# Mutations in a nanobody against phosphoglycolate phosphatase

The surface that this nanobody covered on phosphoglycolate phosphatase, from Dikarya, was made of several helices and neighbouring loops. It offered hydrophobic side chains, exposed backbone and many charged groups. All structures and effects on binding described here came from computation, not experiment.

Target sequence: MPRVKYILLDCDNTLCLSERLAFEACTDLTNEVLEKWGKPERYTVDQLLEDFVGHNFRGMLVGLQKKHGFTMTPEEVDAYVDRELGAVTAKLSEKCKPCPGVPEQLEWAKQQGYPMSVVSTSAKPRVVASVKKTGIDHYFKDEHIFSAATSMEKPSSKPDPAIYNFACEKLGVANKDTVTVEDSKSGATAAMRAGIPLIGYVGVYGIEEGKEKMEQMAKLLTEECKAAVIMYDWKEFPECLKKIESL

Starting nanobody: EVQLVESGGRLVRTGGSLRLSCAASRFTFSDAIMGWFRQAPGKEREVVAAIDGDELRTWHADSVKGRFTISRDNAKNTVYLQMNSLKPEDTAVYYCAAKEGGKGEFSDYQYWGQGTQVTVSS

This is the structural model for those sequences.
């Protein structure tokens, strides 16, 4: 196989430990609403996730009103919905940390001459906040931070391969000549559908949930998403890339 | 492209039962958060029930709790809404919706079906 011409990197929970912080920001807004409307209840992240399975933020705000016995006007709901991205972005700018090993391996990849880009479902301001806070933003040109939500004329979301196809077009590379690193089922499926060789990163699950979940995700990404190799720790990245190039 | 196709909506009498089905295609179903929504004439669309893919957690709106049950069959890429003890106020267009699990817990639903009409008569 020829040398990989471009590395396409997911951001959330692949480069940056960002998903838990996003839930913290939503929980902070939830608790602010409860305080403002005089309710004594407060949520942890886990309680919010459990109590509002399947809700978007707007739906959760509606559910809170019913559950805790208060009323917001539609304009007040809209105002909090509009604050969500800003609250997430602020939390990431304050607290985001890289996934262990990422800065070292991005430096290695740069020294080896691999061009790199970010390909994310998340809105671009959120992605930029994460890569800036973690100190890895200088590895990426701004125009090569691609967002399915904000970079395309018609927004999309993984597992739709559209953002990967868009990124490859803008970078001037064939999909098959690239590699993707993804941690999620939806991102891995997007890469598979785009015909891009996949490195499935599962180390984040070991950090955030434990070994059993990490192994479950390794199996899932291999069997359902056709990951060519599983990466348990970013220190393995050079070996994983070599395996991709030997296919 | 992702497609969600609802079926099973029809006219039923008060107190009757009905089972809605939603078949999903071109999409990793087992990880998805699936929801049933409804929209009555002149009202906003509301979430009726939801189910995640990983931990089998379910949620039901208070107005339907004890009467409606969401379930899923990952082998068939299908989500169901069993509707019992139907009331005239359950009359609505029912929509199946999906979003990718885990990372999109509070995100908007990305995929929607075209809807199936349920009418509950006295």
């Amino acid at each position: 196989m020829p040398r990989v011409k471009y590395i396409l990197l997911d951001c959330d929970n692949t480069l940056c430990l960002s998903e838990r912080l996003a839930f913290e920001a939503c929980t902070d807004l939830t608790n602010e609403v409860l305080e403002k409307w005089g309710k004594p209840e407060r949520y942890t992240v886990d309680q919010l996730l459990e109590d509002f399975v399947g809700h978007n933020f707007r739906g959760m705000l509606v559910g809170l009103q019913k559950k805790h016995g208060f009323t917001m006007t539609p304009e007040e709901v809209d105002a909090y919905v509009d604050r969500e991205l800003g609250a997430v972005t602020a939390k990431l700018s304050e607290k985001c940390k890289p996934c262990p090993g990422v800065p070292e391996q991005l430096e290695w990849a740069k020294q080896q001459g691999y061009p790199m880009s970010v390909v994310s479902t998340s809105a671009k301001p959120r992605v930029v906040a994460s890569v800036k806070k973690t100190g890895i933003d200088h590895y990426f040109k701004d125009e090569h931070i691609f967002s399915a939500a904000t970079s395309m004329e018609k927004p999309s979301s993984k597992p739709d391969p559209a953002i990967y196809n868009f990124a490859c077009e803008k970078l001037g590379v064939a999909n098959k000549d690239t590699v993707t690193v993804e941690d999620s089922k939806s991102g891995a499926t997007a890469a598979m559908r785009a015909g891009i060789p996949l490195i499935g990163y599962v180390g984040v699950y070991g950090i955030e949930e434990g070994k059993e979940k990490m192994e479950q995700m390794a199996k899932l990404l291999t069997e359902e998403c056709k990951a060519a190799v599983i990466m348990y720790d970013w220190k393995e990245f050079p070996e994983c890339l070599k395996k991709i190039e030997s296919l | 492209e992702v497609q969600l196709v609802e079926s099973g909506g029809r006219l039923v009498r008060t107190g009757g039962s009905l089972r809605l089905s939603c078949a999903a295609s071109r999409f990793t179903f087992s990880d998805a958060i699936m929801g049933w929504f409804r929209q009555a004439p002149g009202k906003e669309r509301e979430v009726v029930a939801a189910i995640d893919g990983d931990e089998l957690r379910t949620w039901h709106a208070d107005s339907v709790k004890g009467r409606f049950t969401i379930s899923r069959d990952n082998a068939k890429n299908t989500v169901y809404l069993q509707m019992n003890s139907l009331k005239p106020e359950d009359t609505a267009v029912y929509y199946c919706a999906a979003k990718e699990g885990g990372k999109g817990e509070f995100s908007d639903y990305q995929y929607w079906g075209q809807g199936t009409q349920v009418t509950v008569s006295s």

Residues are numbered sequentially along each chain, not by an antibody scheme. In the starting model, the binder's CDR3 made most of the contacts, CDR1 lay against target K185, and CDR2 covered the target loop from V53 to H55. Each variant was made from the running best, initially this design, and compared with it.

1. R26G and S107G removed two peripheral binder side chains: R26 in CDR1 had grazed target R193, and S107 in CDR3 had brushed target H55 and N56. The pair was predicted to be deleterious. No reliable binding arrangement emerged, so contacts could not explain the result, although glycine may have made either loop too flexible.

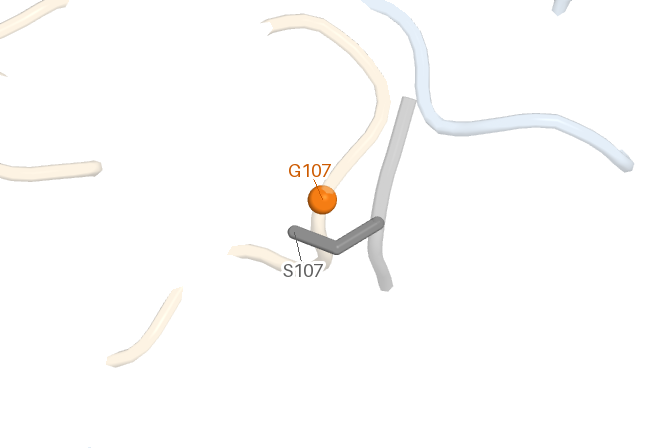
The binder's S107G site has no target residue near enough to draw; close-ups show old side chains in gray, new ones in orange and target residues in blue. Each close-up shows one of several predicted models, with close polar atoms joined by dashes; the text goes by what most predictions agree on, which may be fewer bonds.

2. R26G was next paired with D54F, which replaced a CDR2 aspartate that had no lasting contact with the target. This variant was also predicted to be deleterious and could not be placed with confidence. Suspicion fell on the shared R26G, though it had not been tested alone.

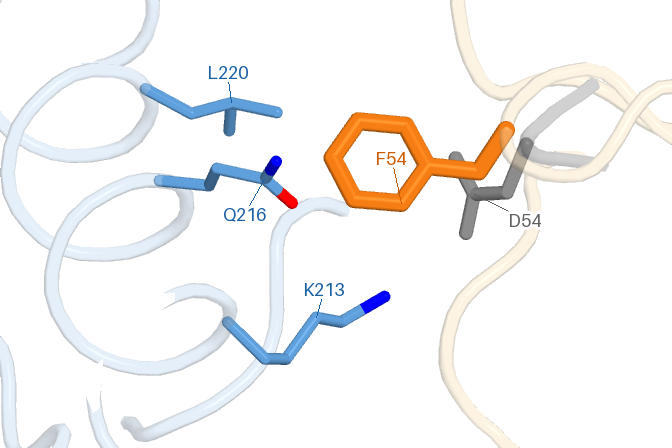
Binder mutation D54F is shown with target K213, Q216 and L220.

3. D54F was combined with K103R in CDR3, where the lysine had formed salt bridges with target D10 and D183, hydrogen-bonded to the D12 backbone and rested against E19 and S184. The predicted effect was neutral, and the starting design remained the running best. Binder R103 paired with target E19 and E208 instead, while F54 lay against target K213, Q216, M217 and L220. Binder E55 also came near the like-charged target E209. The new packing may have been offset by that repulsion or by the exchange of salt bridges.

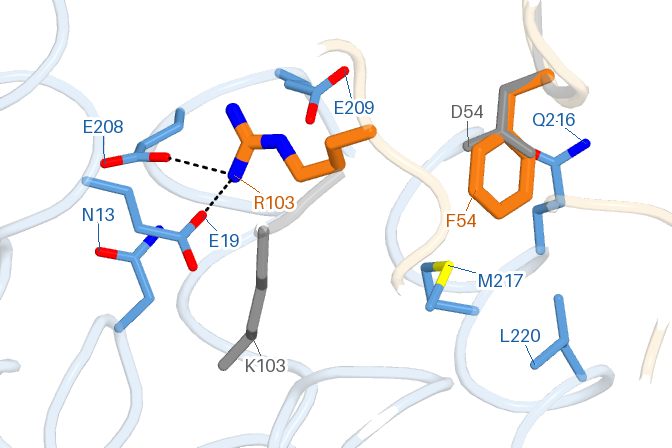
K103R and D54F are shown near target E19, E208, Q216, M217 and L220, with the old binder laid onto the new pose.

4. F106V shortened a CDR3 residue that had nestled against target F23, C26, L48 and L49 and shared a backbone hydrogen bond with F57. This single mutation was predicted to be deleterious, and it left the binder's placement uncertain. Valine, although hydrophobic, was probably too short to fill the space that the ring had occupied between the target's helices.

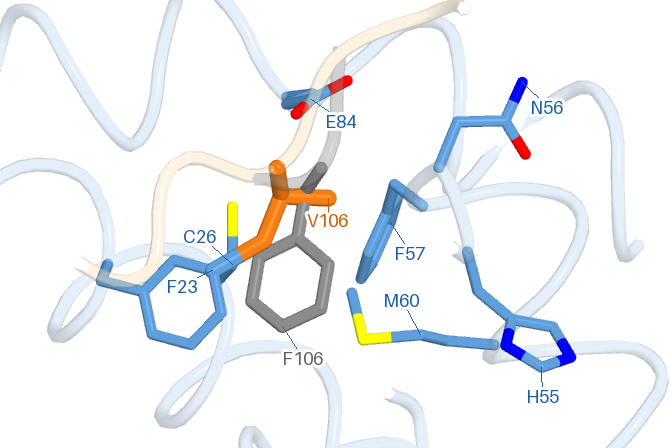
F106V is shown among target residues including F23, C26, F57 and M60.

5. Y109I replaced a CDR3 tyrosine that had lain against target G54 and hydrogen-bonded to its backbone. The change was predicted to be deleterious, with no dependable model of the complex. Glycine leaves its backbone accessible to a flat ring and a polar partner, and isoleucine presumably suffered from having neither ring nor hydroxyl.

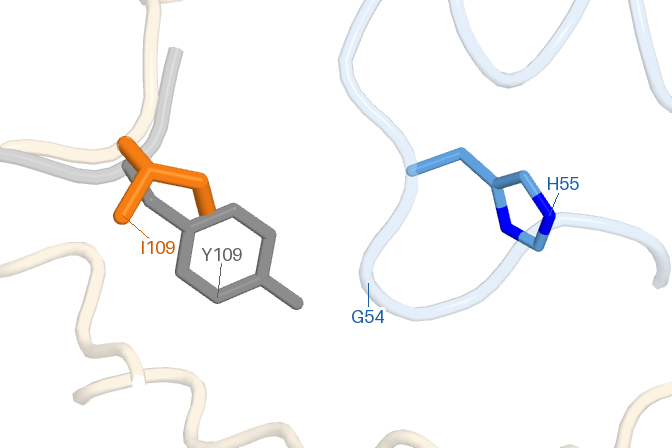
Y109I is shown beside target G54 and H55, with the variant laid onto the earlier design's pose.

6. W59L and D108H altered two contacts with the same target loop: W59 in CDR2 had leaned on target H55, and D108 in CDR3 had hydrogen-bonded to target N56. Together they were predicted to be deleterious. The binder found no convincing position, which could have reflected loss of the aromatic surface, the hydrogen bond or both.

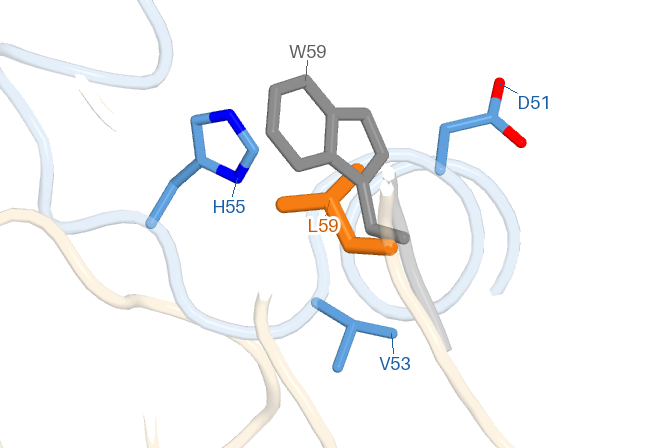
W59L is shown with target D51, V53 and H55, with the variant superimposed on the earlier design's pose.

7. W59Y exchanged the ring that met target H55, while S107G removed the serine that skirted target H55 and N56. The combination was predicted to be neutral and was not kept. Binder Y59 covered target V53 and H55, G107 stayed marginal, and binder E105 lost contact with target L49. Another aromatic residue thus seemed acceptable at position 59, and the tolerance of S107G here pointed further toward R26G as the liability in variant 1.

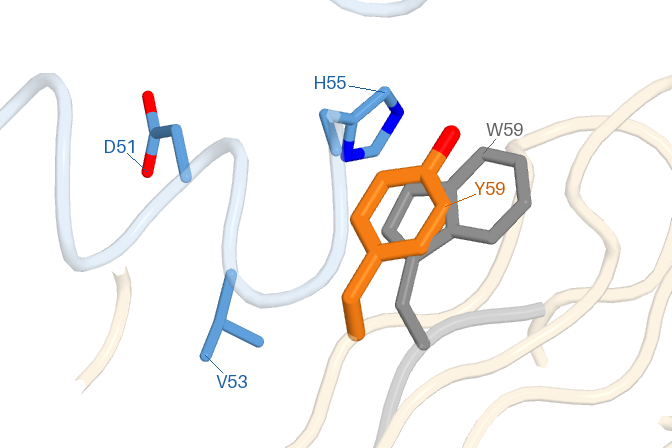
W59Y is shown beside target D51, V53 and H55.

8. G102Y and K103F put adjacent rings into CDR3, where G102 had only grazed target F23 and K103 had reached target D10 and D183. A deleterious effect was predicted, and no trustworthy contacts could be assigned. Phenylalanine may have been a poor match for the acidic surroundings, or tyrosine may have crowded the loop.

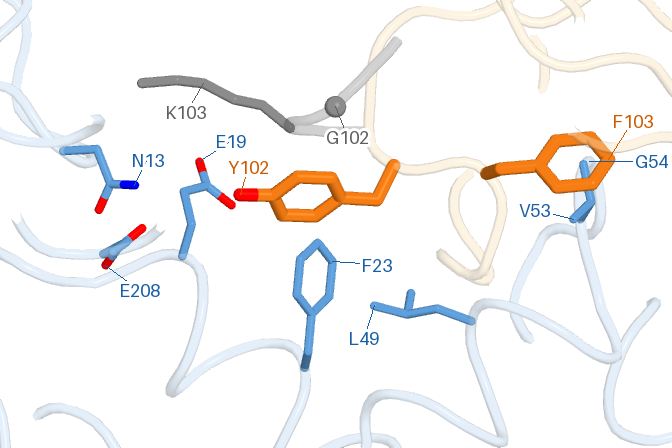
K103F and G102Y are shown near target E19, F23, L49 and E208, with the variant laid onto the earlier design's pose.

9. T28D introduced a negative charge into CDR1, where threonine had rested against target K185. It was predicted to be beneficial, and this variant became the running best. D28 itself made only glancing contact with target R193. Elsewhere, binder E100 gained hydrogen bonds to target T121 and S157, binder Y111 gained one to target D160, and binder Q110 lost its bond to S157. Aspartate plausibly suited the positive charge of K185 and R193, though the benefit may also have come indirectly through CDR3.

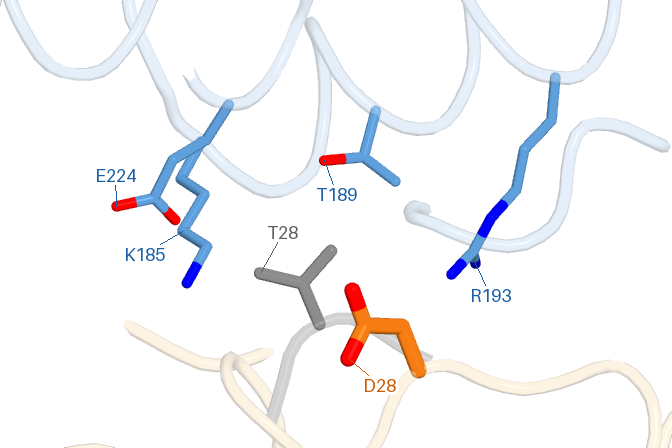
T28D is shown with target K185, T189, R193 and E224.

10. S30I, made with T28D in place, replaced a CDR1 serine that had hydrogen-bonded to target K185. The mutation was predicted to be deleterious. Isoleucine scarcely reached K185, and the bond between binder Y111 and target D160 disappeared. A small polar side chain was probably a better partner for the lysine than a branched hydrocarbon.

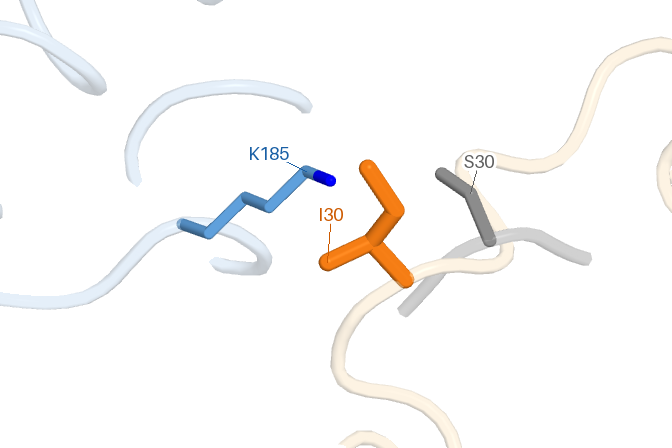
S30I is shown next to target K185.

11. I33R in CDR1 and S107R in CDR3 replaced residues at the edge of the target loop, I33 lightly touching target G54 and S107 skirting target H55 and N56. The pair was predicted to be strongly deleterious. With no reliable arrangement to inspect, the cause remained unclear, but two long, charged side chains may have crowded the loop's other partners.

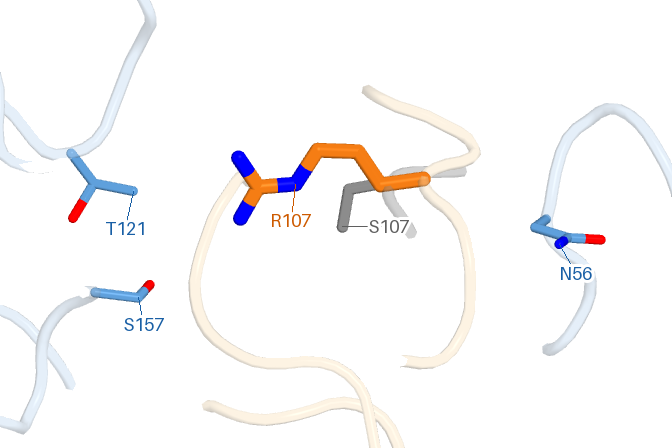
S107R is shown with target N56, T121 and S157.

12. W59L removed the binder ring that now covered target V53 and H55, and K103Y removed the charge paired with target D10 and D183. This variant, too, was predicted to be strongly deleterious and had no well-defined placement. Leucine at 59 and an aromatic residue at 103 had each appeared in an earlier unfavorable pair, making both suspect without isolating either.

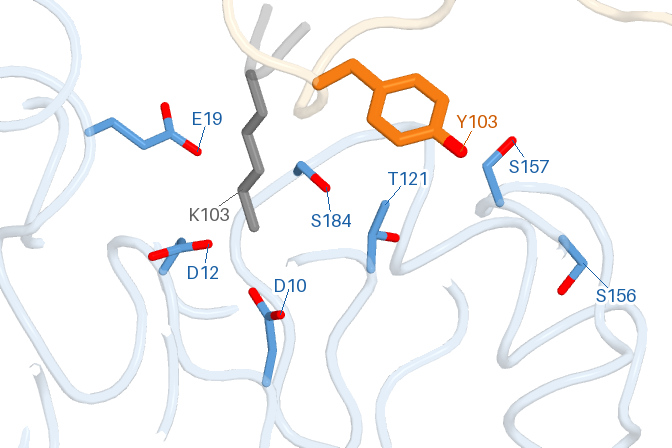
K103Y is shown among target residues including D10, D12, E19 and S184.

13. E100H and G104Y changed CDR3, where E100 had hydrogen-bonded to target T121, S157 and S186 and G104 had made no persistent contact. The pair was predicted to be beneficial and joined T28D in the running best. H100 settled against target P159, while Y104 spread over target E19, R20, F23 and L49 and hydrogen-bonded to R20. Binder F106 added contacts with target F52, H55 and N56, whereas K103 let go of target D10 and D12. Broader aromatic packing probably outweighed the lost polar bonds, although neither mutation could be credited alone.

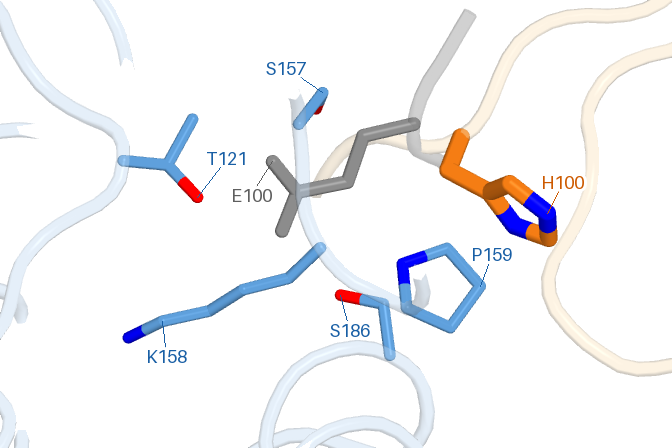
E100H is shown with target T121, S157, K158, P159 and S186.

14. I33V trimmed the CDR1 residue that grazed target G54, and G102S added a side chain at a CDR3 position that by now had no stable contact. Predicted to be beneficial, the two were carried forward together. V33 still only brushed G54, but S102 hydrogen-bonded to target E19. That bond offered the most visible explanation, though a subtler contribution from valine could not be excluded.

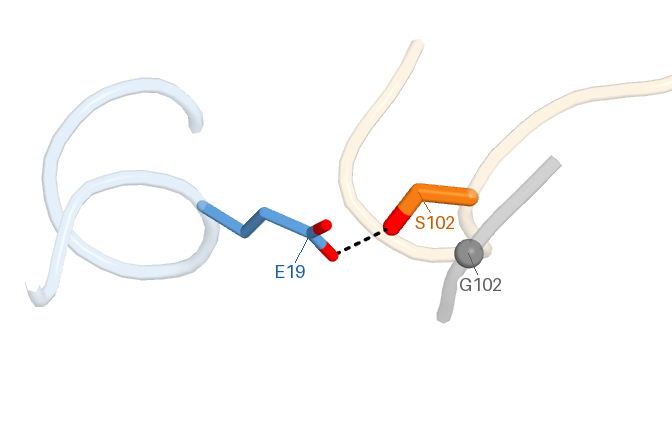
G102S is shown beside target E19.

15. E105F and S107R enlarged the neighbours of binder F106. E105 had lightly touched target F23, H55 and R126, and S107 had bordered target H55 and N56. The predicted effect was strongly deleterious. F105 made only the same faint contacts, and although R107 hydrogen-bonded to target S157, F106 lost its backbone bond to target F57. The bulkier neighbours may have displaced the binder's backbone. Both variants containing S107R fared very poorly, but each carried a second mutation.

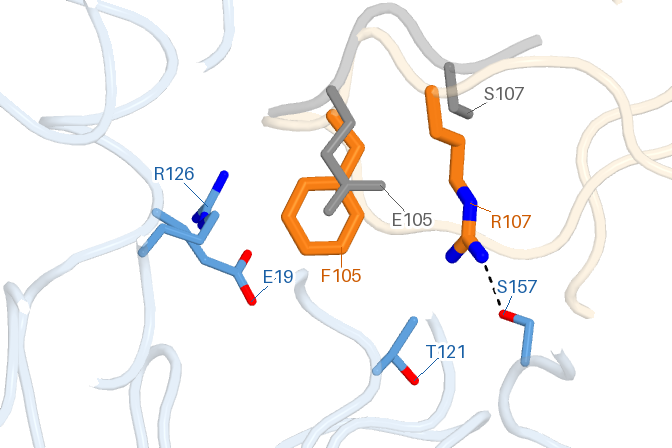
E105F and S107R are shown with target E19, T121, R126 and S157.

The best design overall was variant 14, which carried T28D, I33V, E100H, G102S and G104Y. It was predicted to bind far better than the start, and its interface was modelled with confidence.

Final nanobody: EVQLVESGGRLVRTGGSLRLSCAASRFDFSDAVMGWFRQAPGKEREVVAAIDGDELRTWHADSVKGRFTISRDNAKNTVYLQMNSLKPEDTAVYYCAAKHGSKYEFSDYQYWGQGTQVTVSS

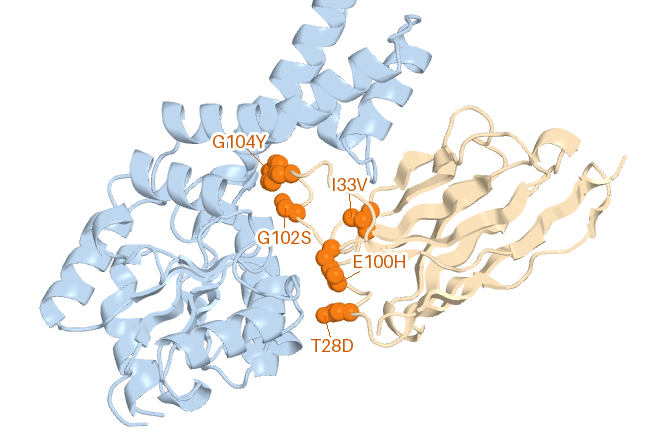
The final complex is shown with the target in pale blue, the binder in pale orange and the side chains that differ from the start as orange spheres.

Taken together, the predictions favored an aromatic CDR3 on the target's hydrophobic patch: binder F106 among target F23, C26, L48 and M60, with its backbone bonded to F57, and binder Y104 across target R20, F23 and L49. The target loop from V53 to N56 was best served by rings at binder positions 59 and 109, alongside hydrogen bonds from K99 and D108. Around this core, the favored binder had acidic D28 and small, polar S30 near target R193 and K185, H100 against target P159, and S102 bonded to target E19. A positive residue at 103 seemed to matter more than any particular partner, since K103 ended up paired with target E209.

The predictions disfavored replacing binder F106 or Y109 with a branched aliphatic residue, or making S30 hydrophobic. On the less certain evidence of paired mutations, they also argued against glycine at 26, leucine at 59, aromatic residues at 103 and arginine at 107.